Substitutions in a minibinder against RuvC

The target is the Holliday junction resolvase RuvC.

Target sequence: MPIIAIDPGNVQSGYCVIDQKTLRPLEFGKIDNEELLKKLESAVEQGWRWAVIEMVASYGMSVGRDVFDTTVWIGRFYQVLSDQCPVRMLCRIEEKKHICHDSRANDTSIRRALIDRFAAHDLKNGKGTKKKPDFFYGFKADVWAAYALGLTAIENRENDYKFSTT

Starting binder: HREKREEEEIERQYRRLRKQLRGLIDEFDQLQENGGEKISSSTRARFYRALFPLFQPLFKLNHRLRRRREEEEEERRRRR

This is the structural model for those sequences.
Amino acid sequence: MPIIAIDPGNVQSGYCVIDQKTLRPLEFGKIDNEELLKKLESAVEQGWRWAVIEMVASYGMSVGRDVFDTTVWIGRFYQVLSDQCPVRMLCRIEEKKHICHDSRANDTSIRRALIDRFAAHDLKNGKGTKKKPDFFYGFKADVWAAYALGLTAIENRENDYKFSTT
Amino acid sequence: HREKREEEEIERQYRRLRKQLRGLIDEFDQLQENGGEKISSSTRARFYRALFPLFQPLFKLNHRLRRRREEEEEERRRRR
């Protein structure tokens, strides 16, 4: 059964539904948070085994309006999902460690590592073409983050709630 | 007896935290509906400080409950 991974934003969120056996992305996009919330209300009908949400990171610096609004949306997504399926959370540092073996990795490094692993024949973007689609065909910027989150959650089940404090 | 009572206490704690989360979200939604103006940065900061600390314990308790159910299912399969 597939899972859904959510990379929350303050207005729009990235999401990716991933097949746990094949690790293939089945459905994905970047959509308005209100639209995503409606979609999440039917999680049982969608057949998702569980969900994972990326936790916003830090108390350390001044927290702007975007982080406040994103945190409220995380609460709304969690509230709706947790009535229907198990919900997990991961911090981005766990994704970096899992995918790149480097807690200091950036988005470009994560995407490159994913392409090297799942779409080695198309090292440029991992998407292929319409005629010859590759593993990440149709991916856009924020979907990569949602996929990375979901892959990490699927492969690191024992680390679901470990947070880095750095 | 002891394991069952501990699981019931964990479930009770989880429900309590879920109720706190729902209450905070409902309160924020009501402010957005009743306010004809933008919600201030200080109000958002207050909600952030209340919401953010709830997620880690919700996570831990949900994880413990999920793991226990999976272990019970595995034990039942081995007995059959």

Every structure and binding outcome described here is a computational prediction, not a measurement.

Trial 1. Lysine goes in place of binder Ile25, which rests against target Gly75 and Arg76 from the first helix. Put simply, the predicted binding becomes far weaker, and the starting sequence remains the working design. The variant has no reliable pose. A positive charge is probably ill suited to a snug spot beside an arginine.

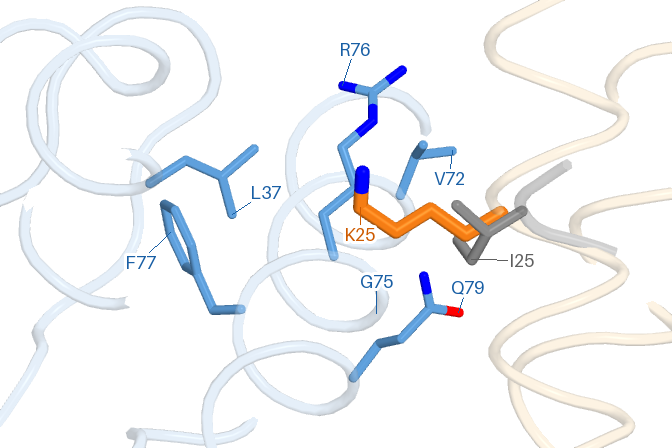
Lysine in place of binder Ile25, overlaid on the earlier pose near target Gly75 and Arg76, with the old side chain gray, the new one orange and target residues blue. Only one of the repeated predictions is pictured each time, with dashes for its possible hydrogen bonds; the text goes by what most predictions agree on, which may be fewer bonds.

Trial 2. Tyrosine goes in place of Gln56, a second-helix binder residue touching target Phe163. The modelled complex holds about as tightly as the working design, which stays. The ring lies against target Tyr161 instead, perhaps an even exchange of aromatic neighbors.

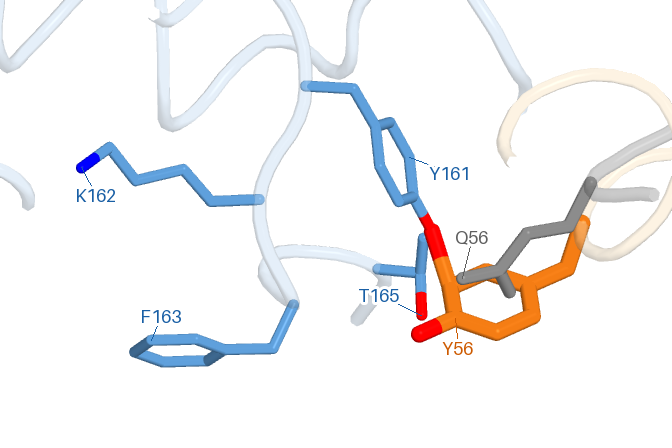
Tyrosine in place of binder Gln56, with target Tyr161 and Phe163.

Trial 3. The binder takes glutamine in place of Ile25, serine in place of Phe55 and proline in place of Phe59. Ile25 meets target Gly75 and Arg76; Phe55 covers target Met55, Ile74, Gly75 and Met89; Phe59 contacts target Arg88, Met89 and Tyr161. Predicted affinity is greatly diminished, and the set is dropped. No dependable pose emerges. Lost nonpolar packing and a proline-distorted helix are both plausible causes, but cannot be separated.

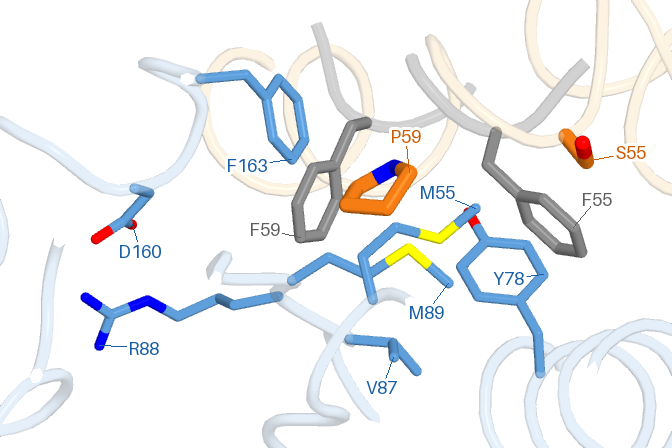
Serine and proline in place of binder Phe55 and Phe59, overlaid on the earlier pose near target Met55, Arg88 and Met89.

Trial 4. Glutamate goes in place of binder His63, which leans on target Tyr161. Against the working design, predicted binding is roughly equivalent, and histidine stays. Glutamate loses the ring contact and sits near the like-charged target Asp160, suggesting that this position contributes little in this pose.

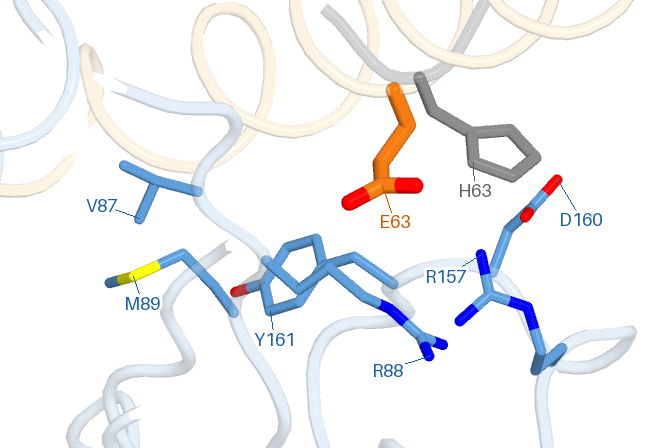
Glutamate in place of binder His63, with target Asp160 and Tyr161.

Trial 5. The binder takes tryptophan in place of Leu21, methionine in place of Gln32 and phenylalanine in place of His63. The old residues respectively touch target Tyr78, hydrogen-bond to target Arg76 and touch target Tyr161. Computed binding suffers badly, and none is kept. The complex has no trustworthy pose. Tryptophan may crowd the target helix and methionine cannot replace the hydrogen bond, but no substitution can be singled out.

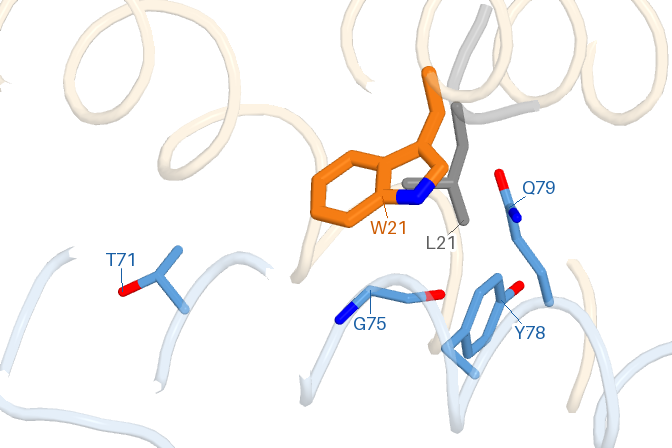
Tryptophan in place of binder Leu21, with target Gly75, Tyr78 and Gln79.

Trial 6. The binder takes lysine in place of Arg18, valine in place of Ile25 and tyrosine in place of Phe59. Arg18 hydrogen-bonds to target Ser82 and forms a salt bridge with target Asp83; Ile25 meets target Gly75 and Arg76; Phe59 contacts target Arg88, Met89 and Tyr161. The combination seems to hurt predicted binding and is discarded. Valine keeps both contacts, but lysine only grazes Ser82 and tyrosine only brushes Met89. Either thinned patch could contribute.

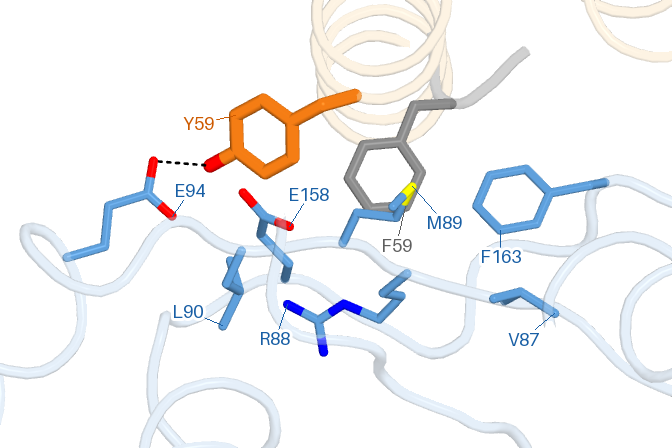
Tyrosine in place of binder Phe59, with target Val87, Arg88 and Met89.

Trial 7. Phenylalanine goes in place of binder Asn62, which hydrogen-bonds to the backbone of target Val87. In short, the binder is predicted to hold far less tightly, so asparagine stays. No credible pose is found. The strand's backbone likely needs a compact polar partner, and the bulky ring cannot supply the hydrogen bond.

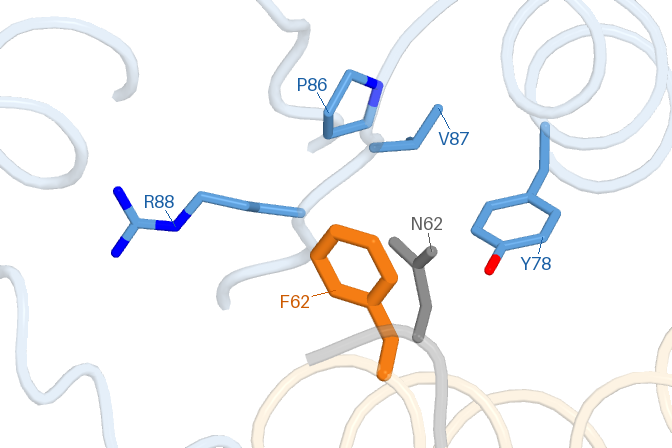
Phenylalanine in place of binder Asn62, with target Pro86, Val87 and Arg88.

Trial 8. Glutamate goes in place of binder Arg66, which touches target Pro86 and pairs with target Asp160 while lying near the positive Arg88 and Arg157. The modelled complex is about as tight as the working design, which is unchanged. Glutamate keeps only the Pro86 contact. Relief from repulsion may offset the lost salt bridge.

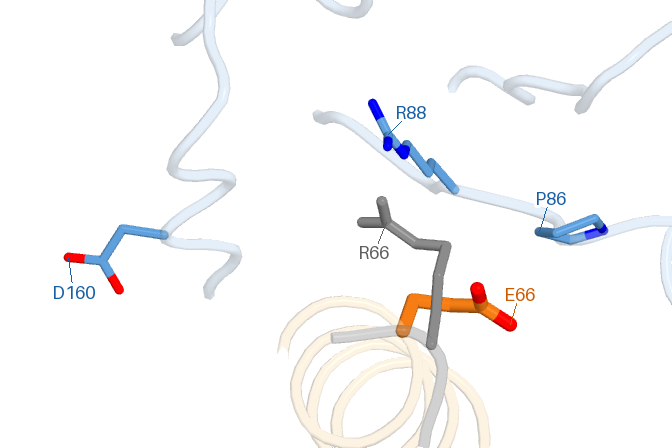
Glutamate in place of binder Arg66, with target Pro86, Arg88 and Asp160.

Trial 9. Alanine goes in place of Glu70, a second-helix binder residue without steady target contact. Predicted affinity improves, and this variant becomes the working design. Alanine has no lasting contact either, so the contacts do not explain the gain. Alanine's preference for helices could play a part.

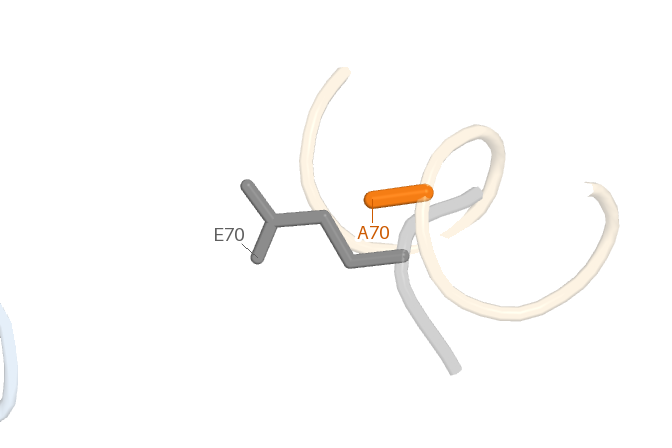
Alanine in place of binder Glu70, with no target residue close enough to draw.

Trial 10. The binder takes aspartate in place of Phe59, leucine in place of Arg67 and methionine in place of Glu71. Phe59 now lies along target Val87, Arg88 and Met89, while the other two lack steady contacts. Against the working design, predicted binding is stronger, and all three are carried forward. The pose shifts, and Asp59 touches target Met89 and hydrogen-bonds to its backbone. Binder Arg22 gains a salt bridge with target Asp83, while Leu67 and Met71 make no steady contact. A polar partner may suit the target strand, though the credit belongs to the group.

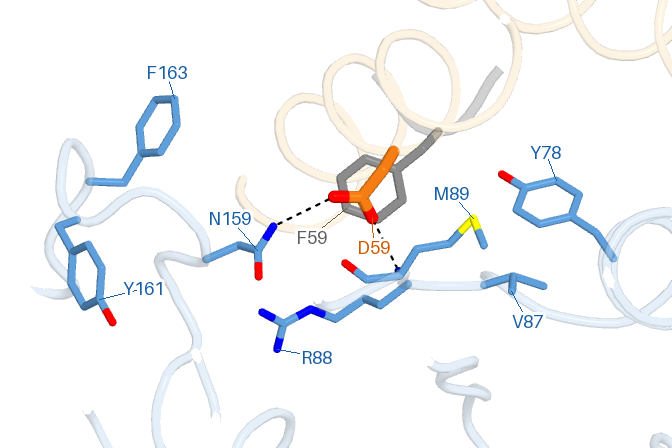
Aspartate in place of binder Phe59, with target Val87, Arg88 and Met89.

Trial 11. Arginine goes in place of Gly23, a first-helix binder residue with no persistent target contact. Computed binding is essentially unaffected, and glycine stays. A few contacts shift or disappear elsewhere, but arginine finds no steady partner, probably because it lies outside the interface.

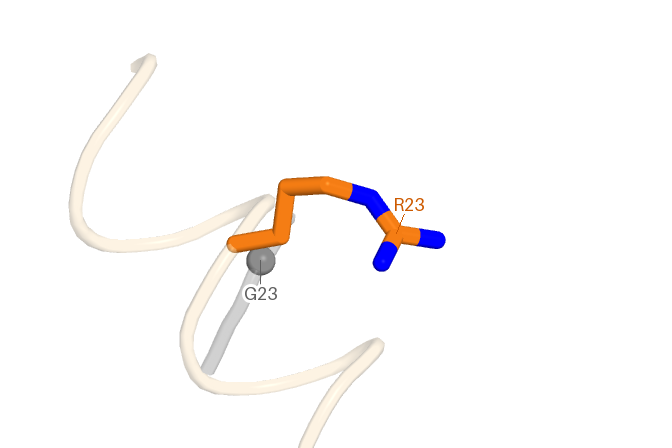
Arginine in place of binder Gly23, with no target residue close enough to draw.

Trial 12. Lysine goes in place of binder Ile25 in the updated working design, where isoleucine rests on target Gly75. The change seems to hurt predicted binding severely and is rejected. Again there is no reliable pose. Glycine leaves a shallow hollow on the target helix, which likely favors a nonpolar side chain over a buried charge.

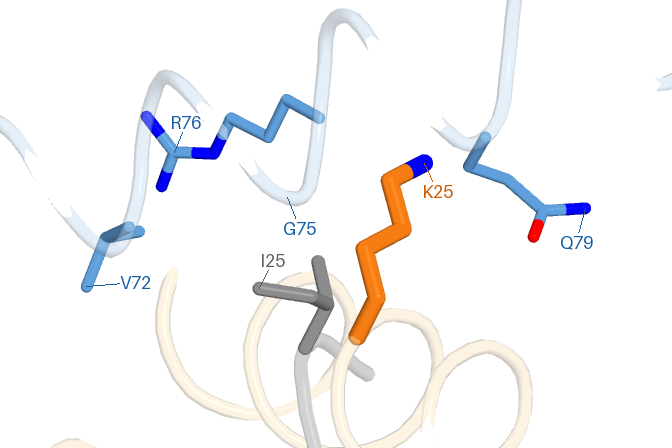
Lysine in place of binder Ile25, overlaid on the earlier pose near target Gly75 and Arg76.

Trial 13. Glutamate goes in place of binder Arg66, which now has no steady target contact. Put simply, the binder is predicted to hold more tightly, and this becomes the working design. Glu66 touches target Pro86 and forms a salt bridge with target Arg157. Binder Asp59 also gains a salt bridge with target Arg88, and binder His63 a hydrogen bond to target Asp160. Unlike in trial 8, arginine has no steady contact to give up, which may explain the different outcome.

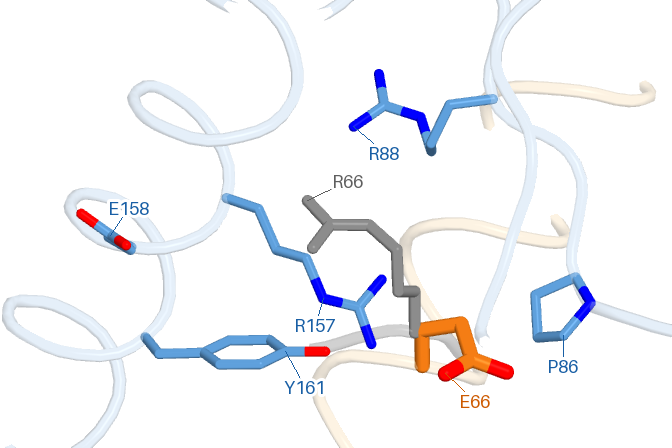
Glutamate in place of binder Arg66, with target Pro86, Arg88 and Arg157.

Trial 14. The binder takes proline in place of Tyr48, isoleucine in place of Leu51 and leucine in place of Glu66. Tyr48 hydrogen-bonds to target Ser58 and contacts target Val63, Phe68 and Thr71; Leu51 touches target Thr71 and Val72; Glu66 meets target Pro86 and Arg157. The modelled complex binds about as tightly as the working design, which stands. Proline sits against Phe68, Thr71 and Val72, isoleucine keeps both contacts, and leucine keeps Pro86. Retained packing may compensate for the lost polar bonds, so the Arg157 salt bridge appears dispensable in this combination.

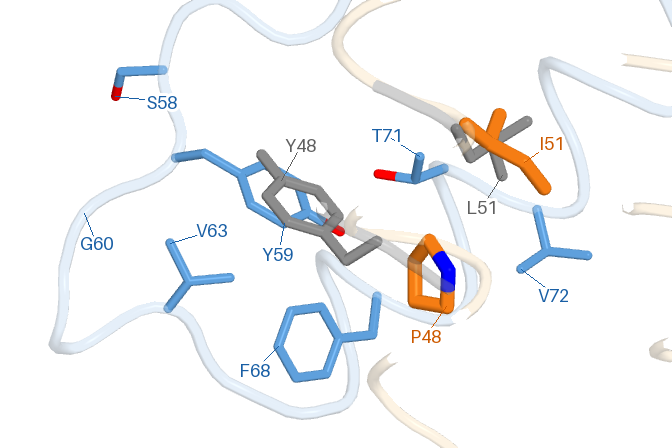
Proline and isoleucine in place of binder Tyr48 and Leu51, with target Ser58, Phe68, Thr71 and Val72.

Trial 15. The binder takes lysine in place of both Arg18 and Arg22, and valine in place of Phe52. Both arginines pair with target Asp83, with Arg18 also hydrogen-bonding to target Ser82 and Arg22 touching target Gln79. Phe52 rests on target Val56 and Ser58. Predicted affinity is broadly retained, and the set is not adopted. Lys18 preserves the hydrogen bonds and salt bridge, Lys22 keeps only Gln79, and valine reaches both loop residues. One positive partner for Asp83 may suffice.

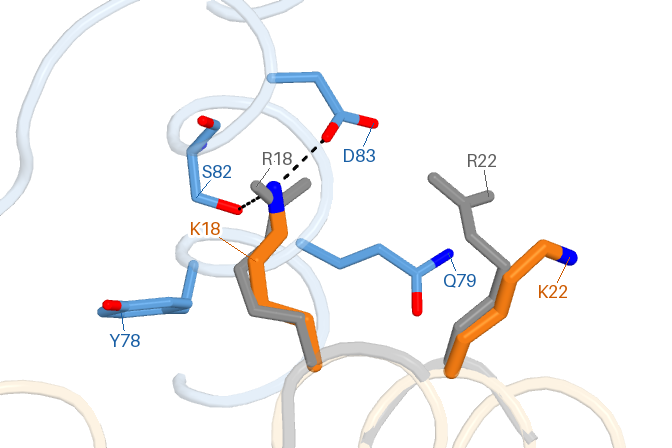
Lysines in place of binder Arg18 and Arg22, with target Gln79, Ser82 and Asp83.

Trial 16. Valine alone goes in place of binder Phe52, which lies against target Val56 and Ser58. Compared with the working design, predicted binding is about equivalent, and phenylalanine stays. Valine only skims target Val56 and Thr71, suggesting that a large ring is optional beside this loop.

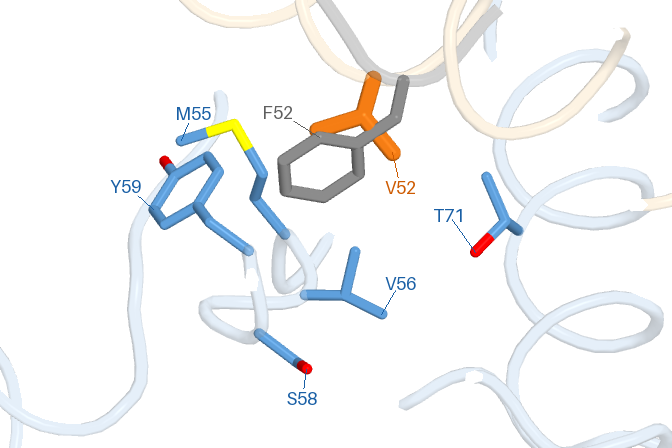
Valine in place of binder Phe52, with target Val56, Ser58 and Thr71.

The best design overall comes from trial 13 and carries Asp59, Glu66, Leu67, Ala70 and Met71. It is predicted to bind far better than the start, with a confidently modelled interface. In that model, binder Leu67 touches target Asp160 and Tyr161, Ala70 touches Tyr161, and Met71 touches Ser164.

Final binder: HREKREEEEIERQYRRLRKQLRGLIDEFDQLQENGGEKISSSTRARFYRALFPLFQPLDKLNHRLELRRAMEEEERRRRR

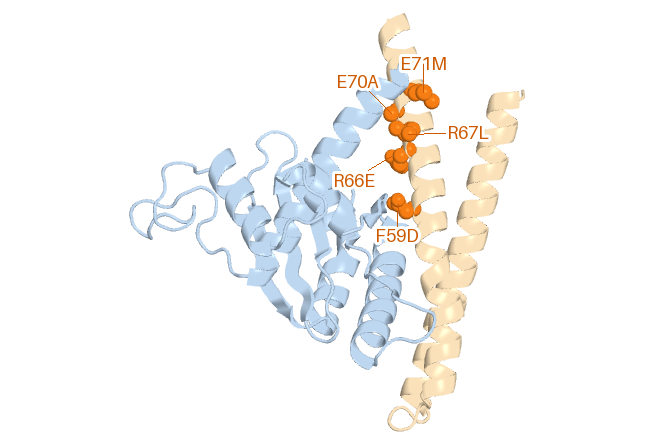
The final complex, with the target pale blue, the binder pale orange and side chains that differ from the start as orange spheres.

The predictions favor nonpolar packing along the target helix from Phe68 to Tyr78, supplied by binder Leu21, Ile25, Phe28, Leu51, Phe55 and Leu58. Of these, only position 25 is tested alone. At the polar end of that helix, they favor a positive side chain at binder position 18 for target Ser82 and Asp83, while binder Asp29 and Gln32 meet target Arg76.

Along the target strand, the favored design offers small polar partners for the backbone: Asn62 for target Val87, and Asp59 for target Met89, although Asp59 is never tested alone. Once Asp59, Leu67, Ala70 and Met71 are present, the predictions prefer glutamate to arginine at binder position 66, near target Pro86 and Arg157. Binder positions 23, 52 and 56 tolerate the substitutions tried. The clearest things to avoid are lysine at binder position 25 and a bulky nonpolar ring at position 62.